Client: The target is UPF0102 protein H8696_03905, from bacteria, and the binder is an antibody Fv. Positions count straight along each chain, without antibody numbering gaps.
Target sequence: MSRMLKDVGDRGEALAAAYLESKGCRILARNFRTKMGELDIVAQEPGNRVVFVEVKTRRGNLYGSGAEAVTAAKQRHLLLAAEVFLSQRKLWDLPMRFDVVEITWRGDEPLIRHIENAFGA
Starting design, heavy chain then light chain: VH: EVQLVESGGDLVKPGGSLKLSCAASGFTFSDYRMSWVRQTPDKRLEWVATIEHDGSETYYPDSVKGRFTISRDNAKNTLYLQMSSLKSEDSAMYYCARYRNKYTTYLAYWGQGTLVTVSA VL: DIVMTQSPSSLTVTAGEKVTMSCTSSQSLLEEEYDIQYLTWYQQKPGQPPKVLIYWAYLQGSGVPDRFTGSGSGTDFTLTISSVQAEDLAVYYCQNTFSYPFTFGGGTKLELK

Predicted starting complex, target first:
């Protein structure tokens, strides 16, 4: 029932999580909310790196030169939210990275574009 | 893993000059803001200078502005503090320190310090 | 400049006791857009450089035991050690990390009976 009622964003996030799991990542959190912002997906690679993933969902043929740039303001929100996550889970000492997973829907067919290290700390 | 090693502390006369160095290893030096913090003999801590990761901006308190210059050589992974017109109140242990990242403004890693004594 | 005032200047306690110490700033350290209290606590043991304990007033730094907690907001902040241990003998400093200059408090020295 929830899949039938979810909007385009919810379908995209679930697909991004499954994609990351297929690459060997463990999903640590989804929709982690802080006063600074929300982390869409927090994943951990087999080598222990913590990856903070922003999910972007689009429809149609239109695509950019990769993920749309995460604005400087959004980057700040994500970095601050990541710091809260790392402190609460006691993961400060692990390497981290910020990625974008872009999902383009052509009807029911998704095209996944994973941009590793989309912006730096 | 993260290592910061200061050097160049010495005994100098008032009015003299001294250049401190801090060798950094275990991290990508050019990604991080760096600071100098000093501890005077009475154990008070004073922030002395901060430099942005690329050297584009530097910051100082009024007590050292115009006399001290923080700089960095990202190719050599080295932070510097050029001190001039030294005064007795500049006598302190000088620590090299690294911020955690560009938004968390606390000093996550500190070196062991290098001692500067300004005495006639 | 933001003046940081710590009290008491020293404490003598028995192992296992709860300890609180105070840090007061002359201006608010609250960044209202993100609700961040830019107050940092450091511990300095004899012969060692300072080590971060608490940042943003309440977040624990790496490797910091759970007995250390920070609280407070605006201009009034508290560091609490729920059950003091021998290795906690140190001087504790607070620091304004809200705006330059990043001023420190005068420190609170913790001693064990």
How does this design sit on the target?

Consultant: Bear in mind that every structure and every verdict on binding here is computed from modelled interfaces, not measured. In the model, both chains meet a mostly helical face of the target. Heavy-chain R100 forms a salt bridge with target E83, while heavy-chain Y103 lies against target R76, L79 and L80. Light-chain Y34, I36 and W56 cover target M36 and L80. Light-chain Y55 hydrogen-bonds to E83, S62 to D93, and D35 pairs with K35. Light-chain L59 rests on S87.

Client: Assume two light-chain changes were introduced together, Y to R at position 34 and L to Q at position 59. Is binding predicted to drop?

Consultant: Yes, it is predicted to drop, so the starting design stays the best so far. Y34 had covered M36, R76, H77 and L80, and L59 had touched S87. The model finds no reliable placement for the variant, so its new contacts can't be read. One likely problem is that R34 brings positive charge towards the target's own R76, but the two changes aren't separated.

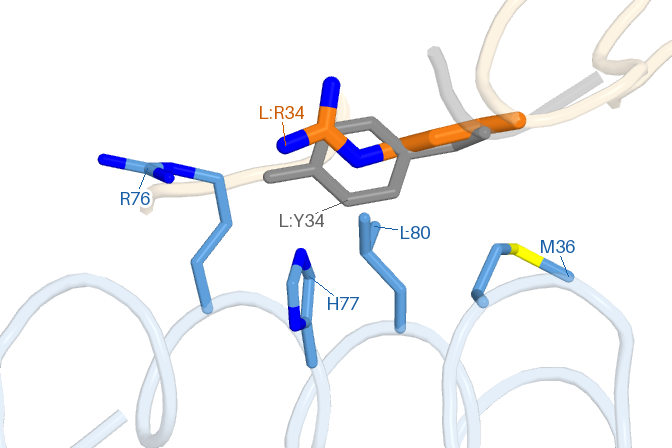
Light-chain Y34R, with the old side chain in gray, the new one in orange and target residues M36, R76, H77 and L80 in blue. Each close-up shows one of several predicted models, with close polar atoms joined by dashes; the text counts only contacts that most of the models share.

Client: Next, Q to N at position 37 and Y to S at position 58, both in the light chain. Should I expect them to leave binding intact, or change it?

Consultant: Leave it about the same, by prediction, and the best design so far is unchanged. Neither Q37 nor Y58 holds a steady contact with the target, and neither do N37 and S58. That probably explains why even the loss of a whole aromatic ring at 58 costs so little.

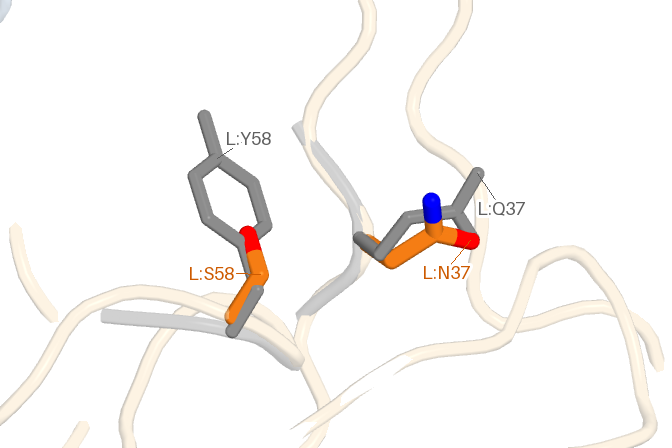
Light-chain Q37N and Y58S, with no target residue close enough to be drawn.

Client: My colleague thinks that R to K at heavy-chain position 100 makes a poorer binder than the best design so far. Is that true?

Consultant: Yes, the prediction agrees with your colleague: binding is worse, and R100 stays. R100 packs on target E83 and forms a salt bridge with it. K100 keeps the positive charge, yet the model can't place the variant with confidence. Charge alone is therefore probably not enough here; arginine's larger, flatter head group may matter too.

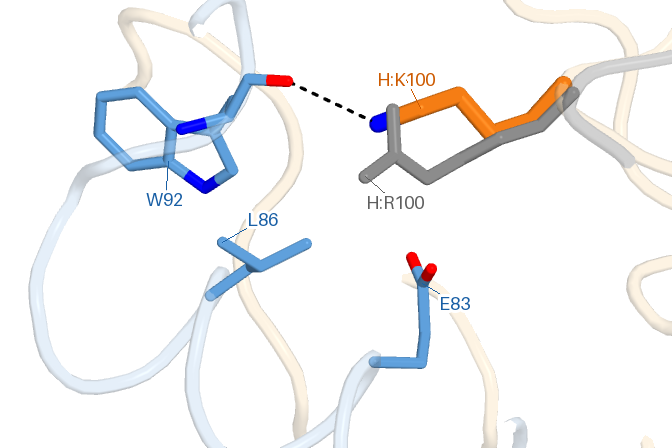
Heavy-chain R100K near target residues E83, L86 and W92.

Client: Now two changes in the same heavy-chain loop, CDR-H3: N to L at position 101 and T to V at position 104. Is this variant likely to gain or lose affinity?

Consultant: Likely to gain, and by a large predicted margin, so both changes are carried forward. N101 had only grazed E83, whereas L101 packs on target M96 and A121. V104 keeps T104's contact with E83. Elsewhere, the backbone of heavy-chain K102 now bonds with that of A121, heavy-chain Y109 hydrogen-bonds to D93, and light-chain E31 pairs with R76. A greasy side chain plausibly suits M96 and A121 better than a polar one, though the two changes came together.

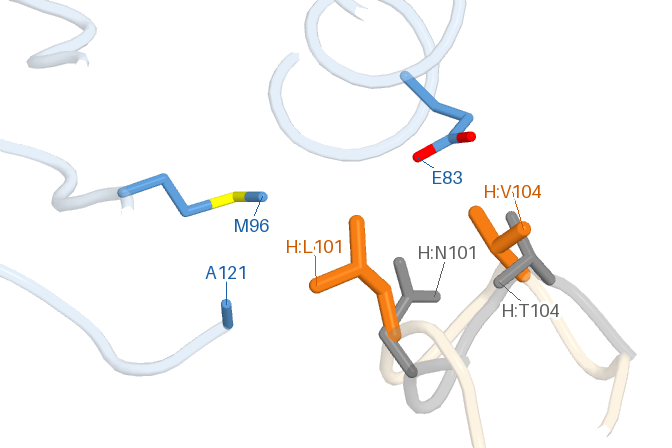
Heavy-chain N101L and T104V near target residues E83, M96 and A121.

Client: Assume Y to N at heavy-chain position 109 and S to M at light-chain position 62 were added to that. Is binding predicted to drop?

Consultant: Yes, it is predicted to drop, and neither change is kept. Y109 and S62 each hydrogen-bond to target D93. N109 has no steady contact, and M62 packs on W92 and D93 without the hydrogen bond. Several light-chain contacts appear elsewhere, but they don't make up the difference. Losing both polar partners of the charged D93 is a reasonable explanation.

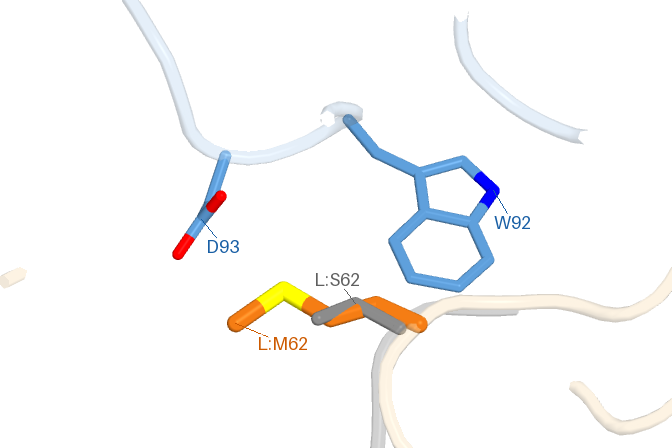
Light-chain S62M near target residues W92 and D93.

Client: What about Y to K at heavy-chain position 109, with Y to W at light-chain position 55? Should I expect binding to stay intact or change?

Consultant: Change, for the worse, and by a large predicted margin; the best design so far stands. Y109 bonds to D93, while light-chain Y55 hydrogen-bonds to E83 and W92 and packs on E83. The variant has no trustworthy modelled placement. K109 would bring a positive charge near the negative D93, which ought to be favorable, so charge doesn't explain this result, and the pair can't be untangled.

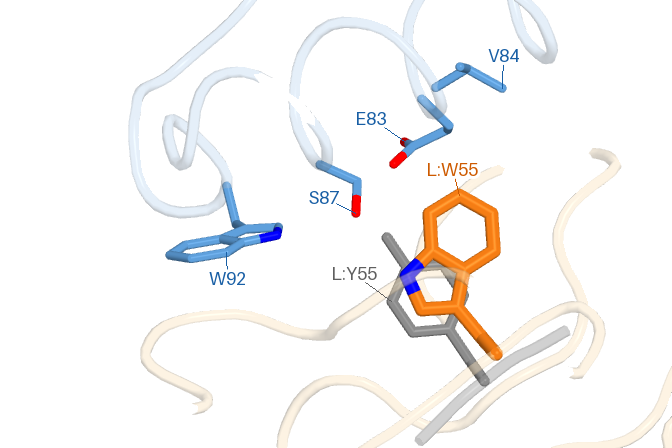
Light-chain Y55W near target residues E83, V84, S87 and W92.

Client: My colleague expects L to W at light-chain position 59, on its own, to bind more poorly than the best design so far. Is that right?

Consultant: No, it is predicted to bind better, and W59 is carried forward. L59 had by now been reduced to a faint touch on target S87. W59 packs on both V84 and S87, and light-chain W56 regains its contact with M36. The larger aromatic surface probably covers more of the helix. Since this change was made alone, the gain belongs to it.

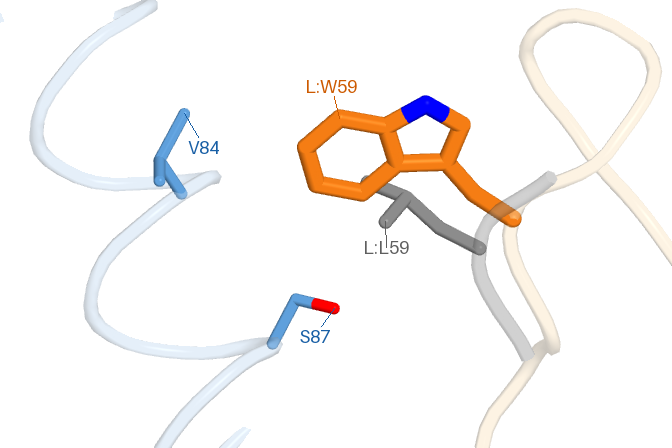
Light-chain L59W near target residues V84 and S87.

Client: Consider D to Y at heavy-chain position 31, in CDR-H1, together with W to N at light-chain position 56. Likely to gain affinity or lose it?

Consultant: Likely to lose it, with a large predicted drop, so neither is kept. Y31 does gain a hydrogen bond to target N117, where D31 only brushed N117 and A121. But W56 had packed on M36, L80 and E83, and N56 has no steady contact at all. W59 also loses S87. The missing aromatic surface at 56 is the likelier cause, though that remains an inference.

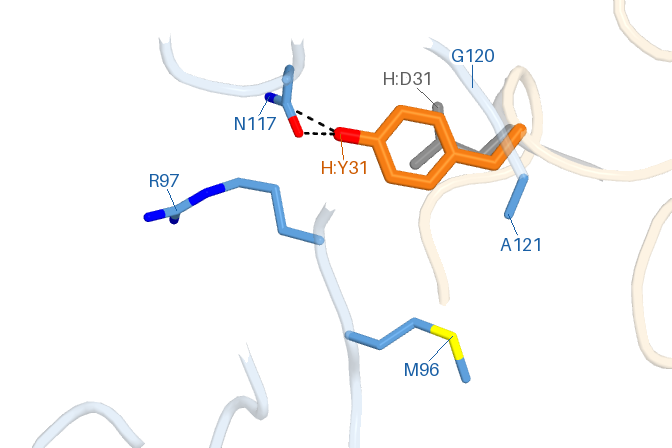
Heavy-chain D31Y near target residues M96, R97, N117, G120 and A121.

Client: Assume H to N at heavy-chain position 53, in CDR-H2. Is binding predicted to drop?

Consultant: No, it is predicted to stay about level, and H53 is retained. Neither H53 nor N53 makes a steady contact with the target in this comparison, which probably accounts for the small effect.

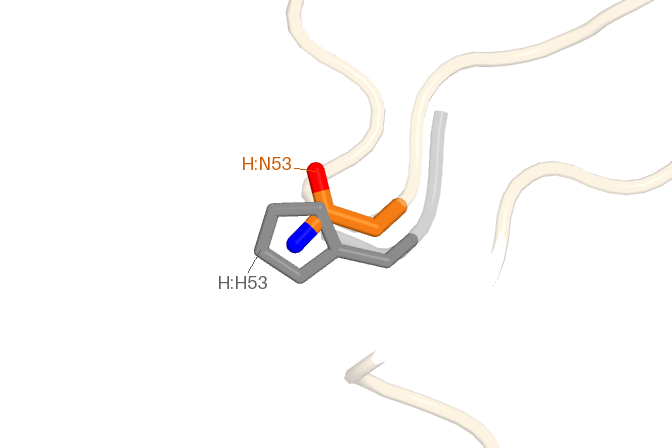
Heavy-chain H53N, with no target residue close enough to be drawn.

Client: Back to two earlier positions: Y to L at heavy-chain 109 and Y to I at light-chain 55. Would binding hold, or change?

Consultant: It changes for the worse, with a large predicted loss, and both tyrosines stay. L109 drops the hydrogen bond to D93. I55 still packs on E83 but loses its hydrogen bonds to E83 and W92. Heavy-chain Y106 picks up a bond to E83, evidently without compensating. Both new side chains are purely greasy and can't hydrogen-bond, which fits the loss.

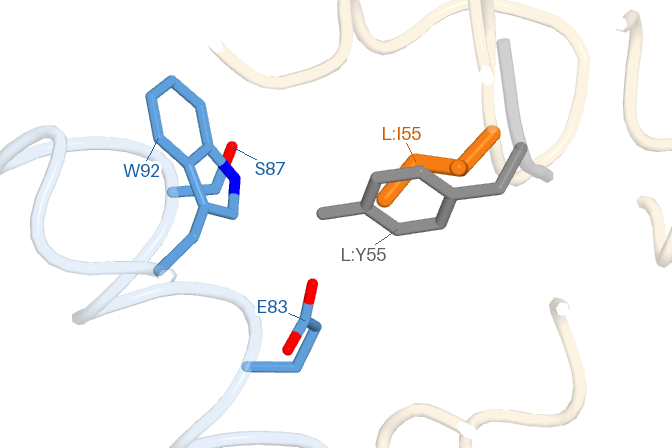
Light-chain Y55I near target residues E83, S87 and W92.

Client: And I to G at position 36 with Y to S at position 55, both in the light chain? My colleague thinks this binds more poorly than the best design so far.

Consultant: Your colleague is right, according to the prediction, and the loss is large. Nothing is carried forward. I36 had packed on M36 and L80, and Y55 had held E83 and W92. The variant can't be placed reliably, so no new contacts can be described. Both changes strip away side-chain bulk, a plausible reason, but their shares are unknown.

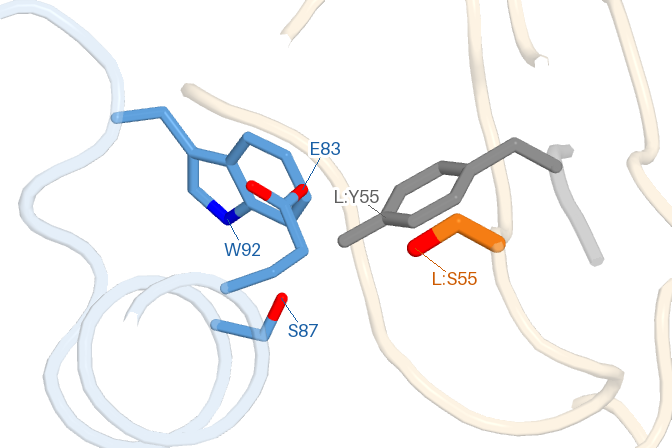
Light-chain Y55S near target residues E83, S87 and W92.

Client: Now L to Y at heavy-chain position 101, with Y to R again at light-chain position 34. Gain or loss of affinity?

Consultant: Loss, and a large one by prediction; L101 and Y34 remain. Y101 packs on M96 and A121, so that side looks sound. R34 keeps R76 and L80 but gives up M36 and H77, and it sits close to R76, a like charge. That repulsion is the likeliest reason, though heavy-chain R100 also stops packing on E83.

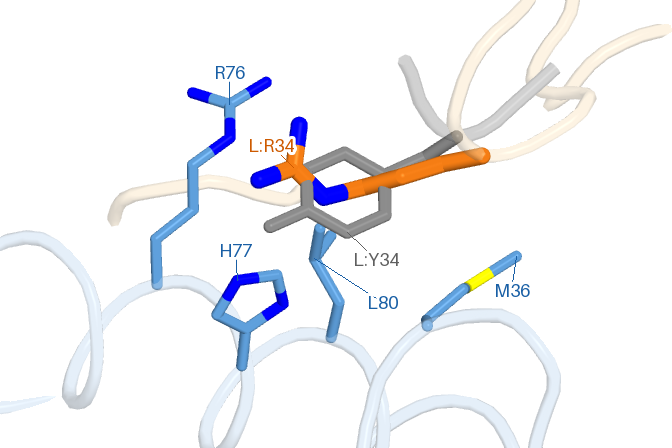
Light-chain Y34R near target residues M36, R76, H77 and L80.

Client: Assume R to V at heavy-chain position 100 and W to F at light-chain position 56. Is binding predicted to drop?

Consultant: Yes, sharply, so the best design so far keeps R100 and W56. R100 now packs on E83 and W92, pairs with E83 and bonds to the backbone of W92. Valine has no charge to offer E83, which probably hurts. F56 is aromatic but smaller than tryptophan; with no confident placement, its part in the loss is unclear.

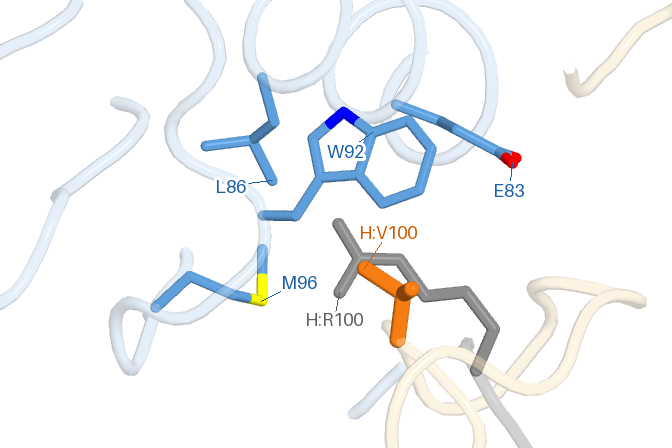
Heavy-chain R100V near target residues E83, L86, W92 and M96.

Client: Does E to D at light-chain position 31 leave binding intact, or change it?

Consultant: It is predicted to leave binding about the same, and E31 is retained. D31 keeps the salt bridge with target R76, as expected when the negative charge is preserved. Light-chain Y34 loses its hydrogen bond to H77, with no clear predicted cost.

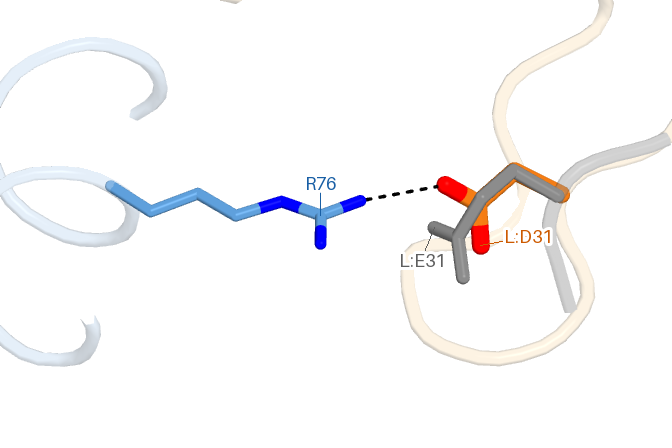
Light-chain E31D near target residue R76.

Client: Next come D to N at position 31 and Y to F at position 99, both in the heavy chain. My colleague again predicts poorer binding than the best design so far. Do you agree?

Consultant: No, binding is predicted to be better, and both changes are carried forward. N31 hydrogen-bonds to N117, and its backbone bonds with that of A121, where D31 barely made contact. Heavy-chain Y32 now packs on A121, and L101 reaches L79. Position 99 has no steady target contact before or after. The new contacts at 31 are the likelier source of the gain, but F99 can't be ruled out.

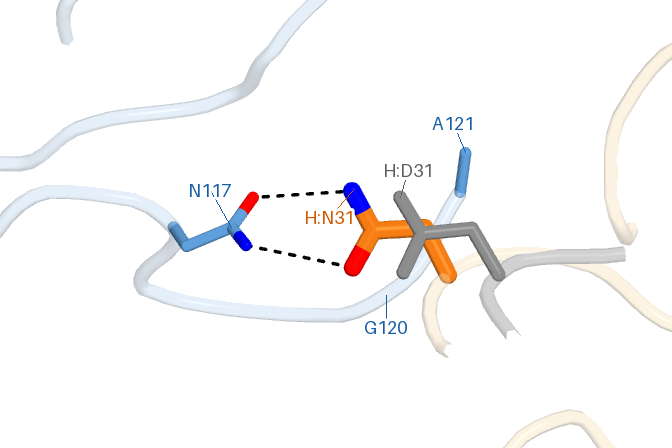
Heavy-chain D31N near target residues N117, G120 and A121.

Client: Finally, L to W at position 101 and K to V at position 102, both in the heavy chain. Likely to gain or lose affinity?

Consultant: Likely to lose it, by a large predicted margin, so neither is kept. The contacts don't readily explain this. W101 touches more of the target than L101 did, adding A82, E83, L86 and F98, and V102 keeps the backbone bond with A121 while also packing on it. On the other side, Y32 loses A121 and R100 stops packing on E83. Tryptophan's bulk may disturb its neighbors, but that is a guess.

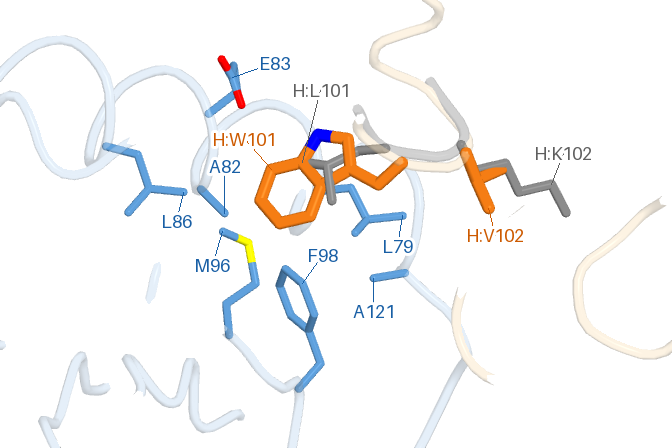
Heavy-chain L101W and K102V near target residues L79, A82, E83, L86, M96, F98 and A121.

Client: So which design comes out best?

Consultant: The one carrying heavy-chain N31, F99, L101 and V104 with light-chain W59. It is predicted to bind far better than the starting design, with a confident modelled interface.
Final design, heavy chain then light chain: VH: EVQLVESGGDLVKPGGSLKLSCAASGFTFSNYRMSWVRQTPDKRLEWVATIEHDGSETYYPDSVKGRFTISRDNAKNTLYLQMSSLKSEDSAMYYCARFRLKYVTYLAYWGQGTLVTVSA VL: DIVMTQSPSSLTVTAGEKVTMSCTSSQSLLEEEYDIQYLTWYQQKPGQPPKVLIYWAYWQGSGVPDRFTGSGSGTDFTLTISSVQAEDLAVYYCQNTFSYPFTFGGGTKLELK

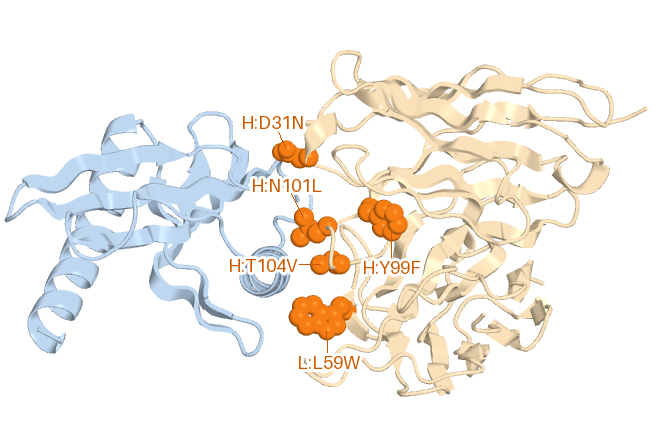
The whole final complex, with the target in pale blue, the binder in pale orange and the side chains that differ from the start as orange spheres.

Client: What does this target want from a binder?

Consultant: The predictions favor these choices:

In the heavy chain, keep arginine at 100 for E83 and W92; lysine alone is predicted to be worse. At 101, a mid-sized greasy residue such as leucine suits L79, M96 and A121, while the tyrosine and tryptophan variants fared poorly alongside other changes. Asparagine at 31 looks useful beside N117. Tyrosine at 109 appears to serve D93, since all three replacements came with losses, though never alone.

In the light chain, tryptophan at 59 has the clearest support, covering V84 and S87. Tyrosine at 34 and 55 and tryptophan at 56 look worth keeping, although every test there included a second change. Avoid positive charge at 34, near R76; an acid at 31 suits that same arginine, and either length will do. Positions without steady contact, such as light-chain 37 and 58, seem tolerant. More contacts don't guarantee a better prediction, and whether any of these designs really binds remains unknown.